# Fitting a nanobody to a Halanaerobiales phosphoesterase

A small serine sits on a helix of our target, a phosphoesterase from Halanaerobiales, amid leucines and positively charged side chains. The starting design, a 112-residue nanobody, is modelled right on top of it.

Target sequence: MKIGVISDTHLPGVGRKLPKKLLEELRKVDLIVHAGDLTEEKYLNCLKSLNEVKAVAGNRDSFPLQEKLNEQLSFEIANKKISVIHGHQFGGRNVLQSLNYSFPESDVIIFGHTHRPVNEELGGKLFFNPGSPTDKRLEKNHTFGIIDIGDKVNGEIKILEEGS

Starting nanobody: EVQLVESGGGLVQAGGSLRLSCVASGIVDGLEYMAWYRQPPGNERDWVATIFPDSTRYADSVKGRFTVSRDNAKNTLYLQMNSLEPEDTATYYCWDLYRDIWGQGTLVTVSS

That serine is the target's Ser49. The nanobody's Trp47 rests against it, while its Thr50 and Arg57 hydrogen-bond to the serine's backbone. Numbering runs sequentially along each chain, without an antibody scheme, and CDR1 to CDR3 are the nanobody's binding loops.

Every structure and outcome here is computed, with no assay behind it. Each mutant makes replacements in the baseline, the best nanobody so far.

## Mutant 1: Y33I, T50A, Y98W

Tyr33 in CDR1 grazes the target's Glu24 and Arg27, Thr50 in CDR2 bonds to the backbone of target Ser49, and Tyr98 in CDR3 leans on target Lys20. Keep or toss this trio, binding-wise?

Prediction: Toss; computed binding worsens.

The mutant has no reliable modelled position on the target, so contacts cannot tell us which replacement is responsible.

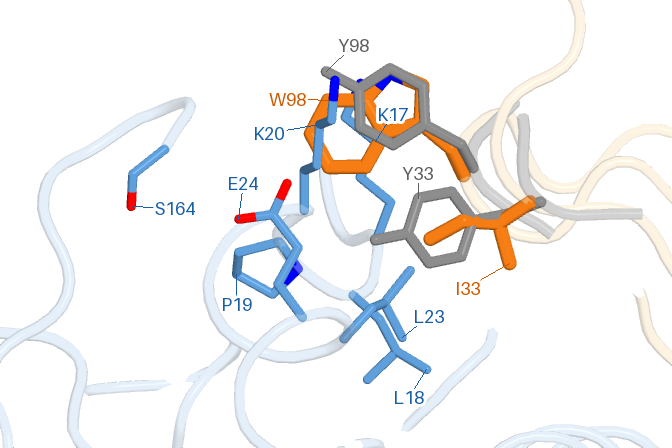
Y98W and Y33I, with old side chains gray, new ones orange, and target residues including Lys20, Leu23 and Glu24 blue. Dashes in these pictures mark polar contacts in a single prediction; some don't hold up in repeat predictions, and the text doesn't count them.

## Mutant 2: F52W, L97V

Phe52 in CDR2 lies against the target's Arg27 and Leu50, while Leu97 in CDR3 brushes target Leu23, Ser49 and Leu50. Is this mutant's binding stronger or weaker?

Prediction: Weaker, as modelled.

No dependable pose emerges. Tryptophan may be too bulky for position 52, but its effect cannot be separated from the valine's.

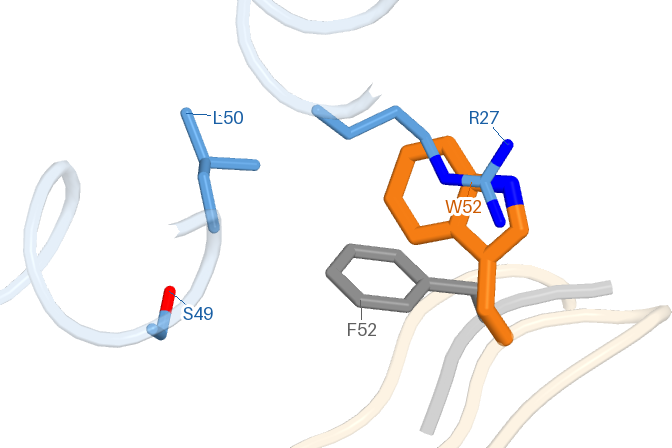
F52W beside target Arg27, Ser49 and Leu50.

## Mutant 3: T50L

Thr50, hydrogen-bonded to the backbone of target Ser49, now changes alone. Does T50L strengthen or weaken the complex?

Prediction: It weakens the modelled complex.

The nanobody's placement becomes uncertain. Leucine, like the earlier alanine, has no hydroxyl, which suggests that threonine's hydrogen bond matters.

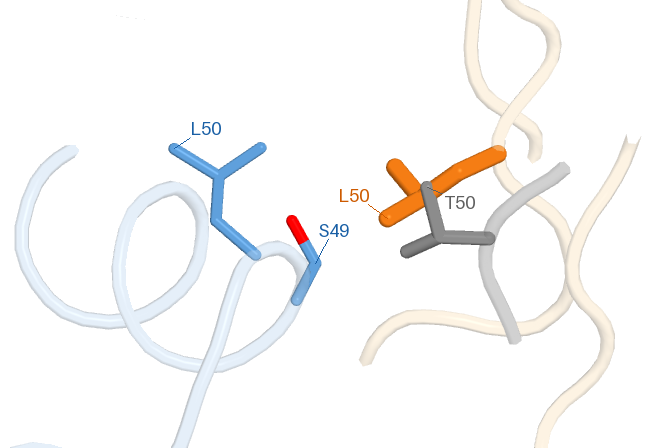
T50L next to target Ser49 and Leu50.

## Mutant 4: D54T, S55G, R57T

Consider these CDR2 replacements. Asp54 forms a salt bridge with target Arg27, which Ser55 just reaches. Arg57 bonds to the backbone of target Lys48 and Ser49 and lies along Leu50 and Asn51. Do they raise, lower, or preserve binding?

Prediction: They lower expected binding.

There is no trustworthy pose to inspect. Threonine is probably too short to reach the backbone as arginine does, though the other replacements may contribute.

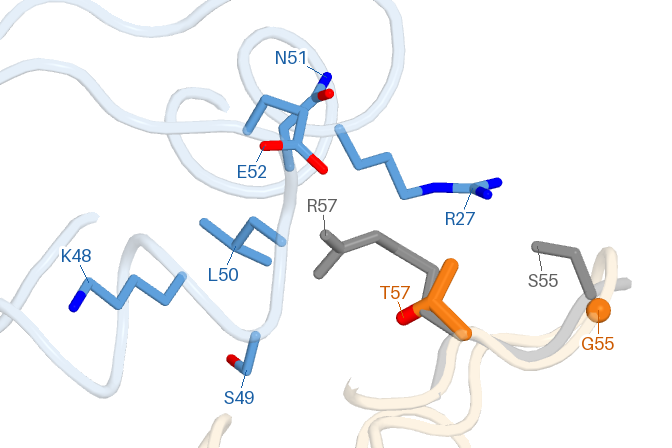
R57T and S55G, laid onto the baseline's pose, near target Arg27 and Lys48 through Glu52.

## Mutant 5: G30S, W95Y

Gly30 in CDR1 has no lasting contact with the target, and Trp95 in CDR3 presses against target Cys46. Keep or toss?

Prediction: Keep; computed binding improves, making this the new baseline.

Ser30 also finds no steady partner, and Tyr95 only skims target Cys46 and Ser49. These contacts do not explain the gain, and neither replacement can claim it alone.

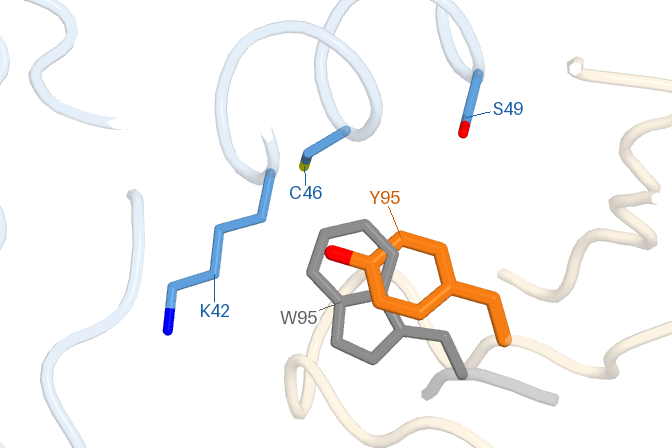
W95Y with target Lys42, Cys46 and Ser49.

## Mutant 6: F52M, R57V, R99E

Phe52 sits against target Arg27 and Leu50. Arg57 now bonds to the backbone of target Lys48, Ser49 and Asn51, and Arg99 in CDR3 grazes target Lys17. Stronger or weaker binding?

Prediction: Much weaker in the model.

The complex has no convincing arrangement. Losing both an aromatic ring and arginine's hydrogen bonds from CDR2 is a plausible cause, although the charge reversal at 99 clouds the picture.

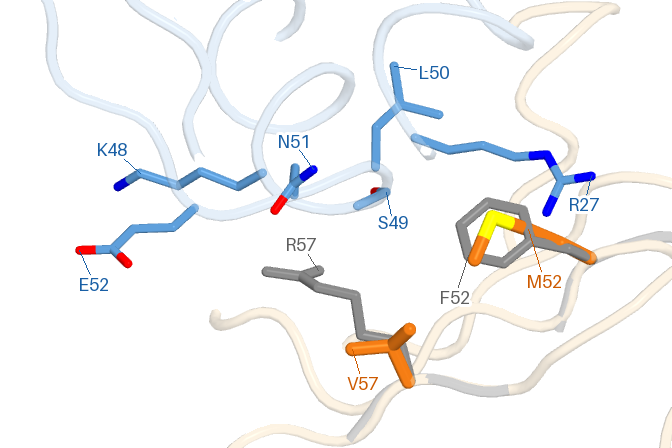
R57V and F52M, overlaid on the baseline's pose, by target Arg27 and Lys48 through Glu52.

## Mutant 7: R57Y

Besides bonding to the target's backbone, Arg57 stretches across target Leu50 and Asn51. Does R57Y strengthen or weaken the complex?

Prediction: It greatly weakens the computed complex.

The mutant cannot be placed with confidence. Arginine's positive, hydrogen-donating tip suits the exposed carbonyls at the end of a helix, and tyrosine, valine and threonine probably cannot imitate it.

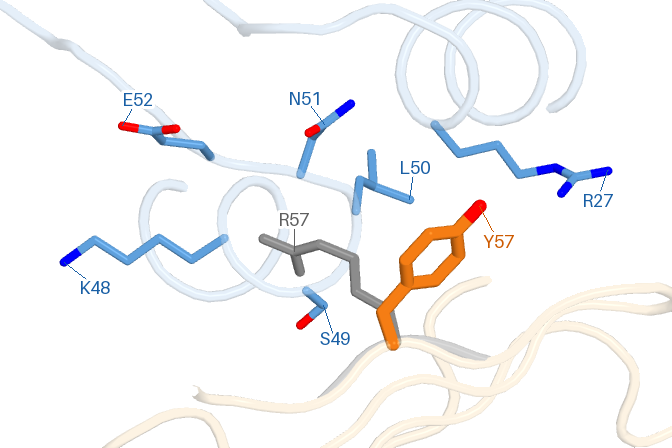
R57Y, laid onto the baseline's pose, with target residues including Lys48, Ser49 and Asn51.

## Mutant 8: F52H

Consider histidine in place of Phe52, whose ring meets target Arg27 and Leu50. Does it raise, lower, or preserve binding?

Prediction: It lowers expected binding sharply.

Again the pose is unresolved. Histidine is smaller and more polar, and since mutants carrying tryptophan or methionine also lose ground, this spot seems to prefer a nonpolar ring of phenylalanine's size.

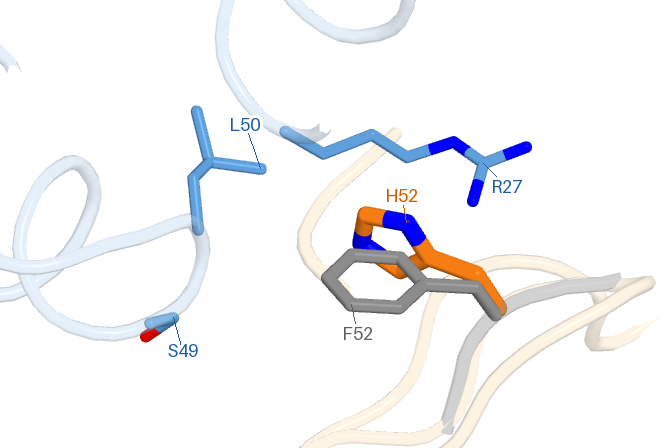
F52H, overlaid on the baseline's pose, beside target Arg27, Ser49 and Leu50.

## Mutant 9: A35Q

Ala35 in CDR1 makes only light contact with target Ser49. Keep or toss A35Q?

Prediction: Toss; modelled binding is far worse.

No clear pose survives. Alanine's methyl group may occupy a tight space where glutamine cannot fit, so light contact need not mean spare room.

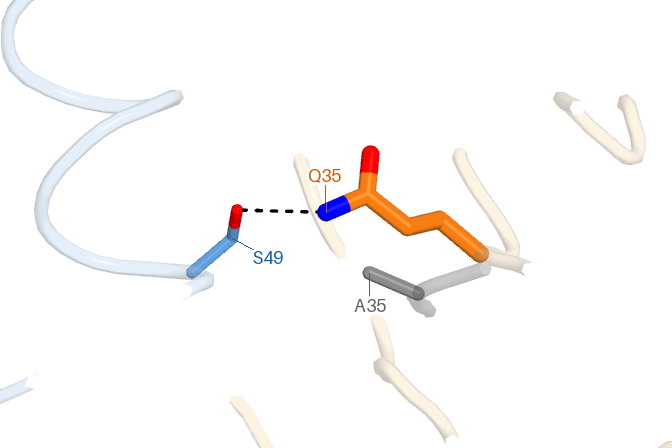
A35Q beside target Ser49.

## Mutant 10: V28I, E32D, Y95W

In CDR1, Val28 has no steady target contact and Glu32 forms a salt bridge with target Lys20. Tyr95 skims target Cys46 and Ser49. Pick the word for this mutant's binding: stronger or weaker?

Prediction: Weaker, by a large computed margin.

Yet Asp32 keeps the bridge, Trp95 rests on target Cys46, and Tyr33 gains contact with target Lys20, while Ile28 stays uninvolved. The contacts leave this loss unexplained.

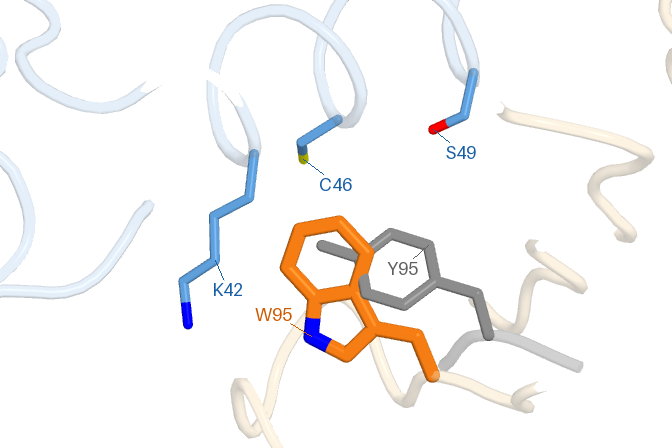
Y95W among target Lys42, Cys46 and Ser49.

## Mutant 11: Y33F, L97F

In this baseline, Tyr33 leans on target Arg27, and Leu97 on target Ser49 and Leu50. Do two phenylalanines strengthen or weaken the complex?

Prediction: They weaken the modelled complex severely.

Both rings reach target Leu23 and Leu50, and Phe97 also meets Cys46. The nanobody's Arg57 gains a salt bridge to target Glu52 but loses its bond to Ser49's backbone. In the framework, Tyr37 loses its bond to target Asn45's backbone, and Glu44 its bridge to target Lys68. Extra bulk may be shifting the whole nanobody.

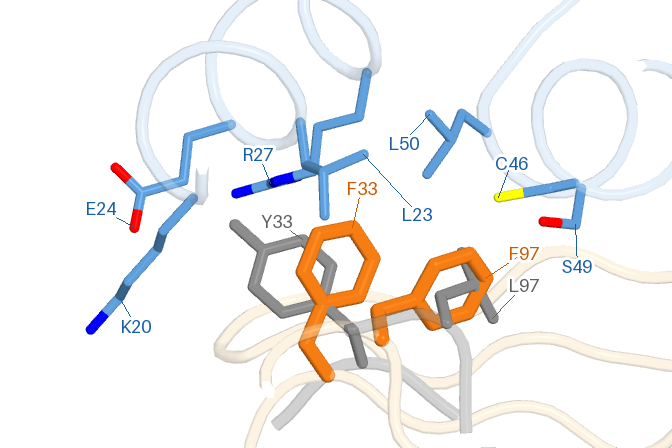
L97F and Y33F with target residues including Leu23, Arg27, Cys46 and Leu50.

## Mutant 12: L97S

Consider serine in place of Leu97, which rests against target Ser49 and Leu50. Does it raise, lower, or preserve binding?

Prediction: It raises expected binding, and this mutant becomes the baseline.

Ser97 hydrogen-bonds to target Ser49, and the nanobody's Tyr98 gains contact with target Lys17. A small polar partner seems to suit Ser49 better than a greasy one, consistent with the valine and phenylalanine mutants.

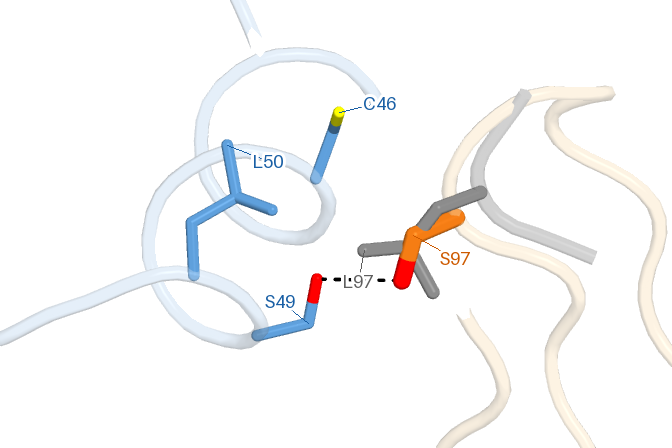
L97S with target Cys46, Ser49 and Leu50.

## Mutant 13: D54N, R99N, D100T

Asp54 forms a salt bridge with target Arg27, as CDR3's Asp100 does with target Lys42. Arg99 grazes target Lys17. Three charges removed: keep or toss?

Prediction: Keep; computed binding improves, and the baseline takes all three.

Asn54 has no steady contact, Asn99 settles against target Lys17, and Thr100 against target Lys42 and Tyr43. Tyr95 leaves target Cys46 for a bond to Lys42's backbone, while Ser97 picks up Cys46. A closer CDR3 fit may outweigh the lost bridges, though no replacement is tested alone.

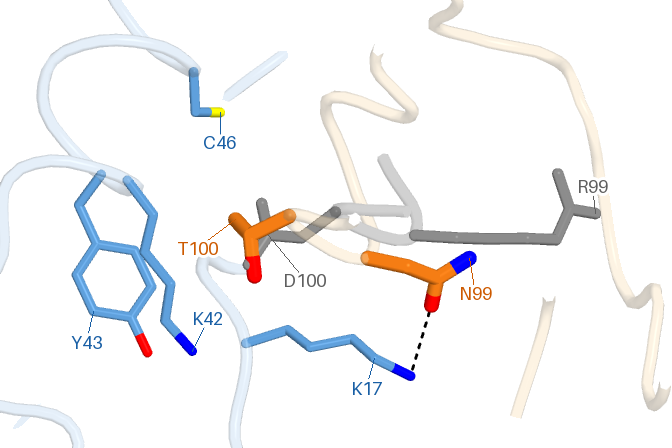
D100T and R99N near target Lys17, Lys42, Tyr43 and Cys46.

## Mutant 14: Y98F

Tyr98 nestles among target Lys17, Lys20 and Leu23. Without its hydroxyl, is binding stronger or weaker?

Prediction: Neither; modelled binding is about equal, so the baseline retains tyrosine.

Phe98 touches the same residues, suggesting that the ring does the work.

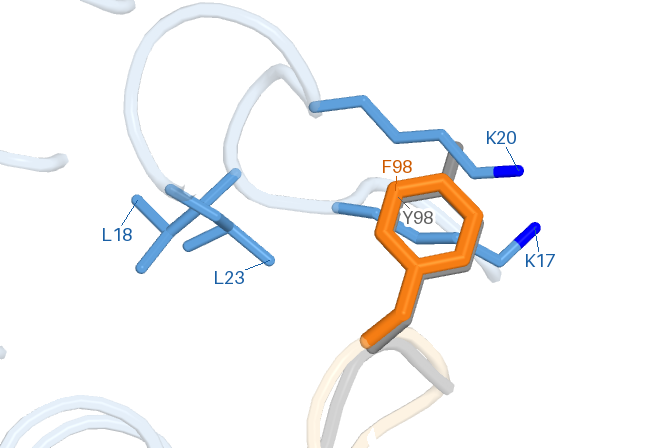
Y98F among target Lys17, Leu18, Lys20 and Leu23.

## Mutant 15: E32D, Y95W, N99R

Glu32 pairs with target Lys20, Tyr95 bonds to target Lys42's backbone and touches Asn45, and Asn99 rests on target Lys17. Do these replacements strengthen or weaken the complex?

Prediction: Neither, as computed; the baseline stands.

Asp32 loses the salt bridge, Trp95 covers target Lys42, Asn45 and Cys46, and Arg99 still meets Lys17. The nanobody's Tyr37 and Ser97 stop packing against target Asn45 and Cys46, respectively. Gains and losses may cancel. E32D and Y95W also appear in mutant 10, so context seems to matter.

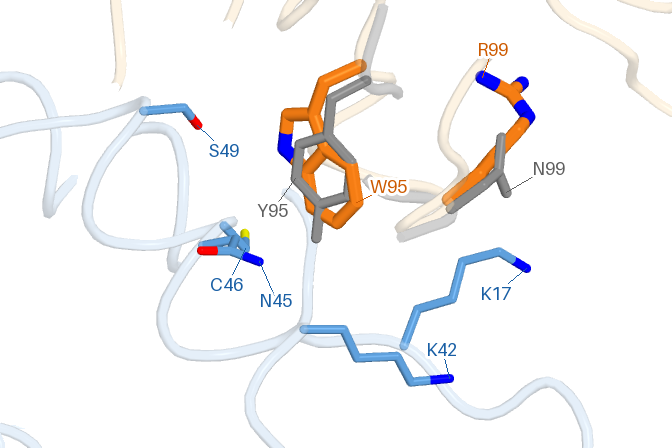
Y95W and N99R with target residues including Lys17, Lys42, Asn45 and Cys46.

## What this target wants

The best design is mutant 13, carrying G30S, D54N, W95Y, L97S, R99N and D100T. Its interface is confidently modelled, and its predicted binding is far better than the starting design's.

Final nanobody: EVQLVESGGGLVQAGGSLRLSCVASGIVDSLEYMAWYRQPPGNERDWVATIFPNSTRYADSVKGRFTVSRDNAKNTLYLQMNSLEPEDTATYYCYDSYNTIWGQGTLVTVSS

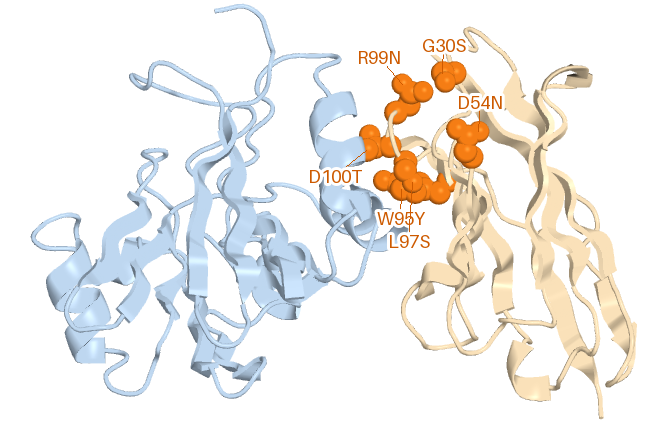
The final complex, with the target pale blue, the nanobody pale orange, and side chains that differ from the start as orange spheres.

The predictions favor a close fit around target Ser49 and Leu50. In CDR2, that means Thr50's hydroxyl and Arg57's charged tip for the target's backbone, plus Phe52's nonpolar ring for target Arg27 and Leu50. Framework residues Tyr37, Glu44, Trp47 and Trp102 add contacts but go untested.

In CDR3, the predictions favor a small hydrogen-bonding serine at 97 and accept either tyrosine or phenylalanine at 98. Tyr95 and the neutral residues at 54, 99 and 100 are supported only in combination.

They disfavor leucine at 50, histidine at 52, tyrosine at 57 and glutamine at 35, as well as paired phenylalanines at 33 and 97. Some salt bridges look negotiable, but the predictions favor preserving the hydrogen bonds around target Ser49 and leaving that serine uncrowded.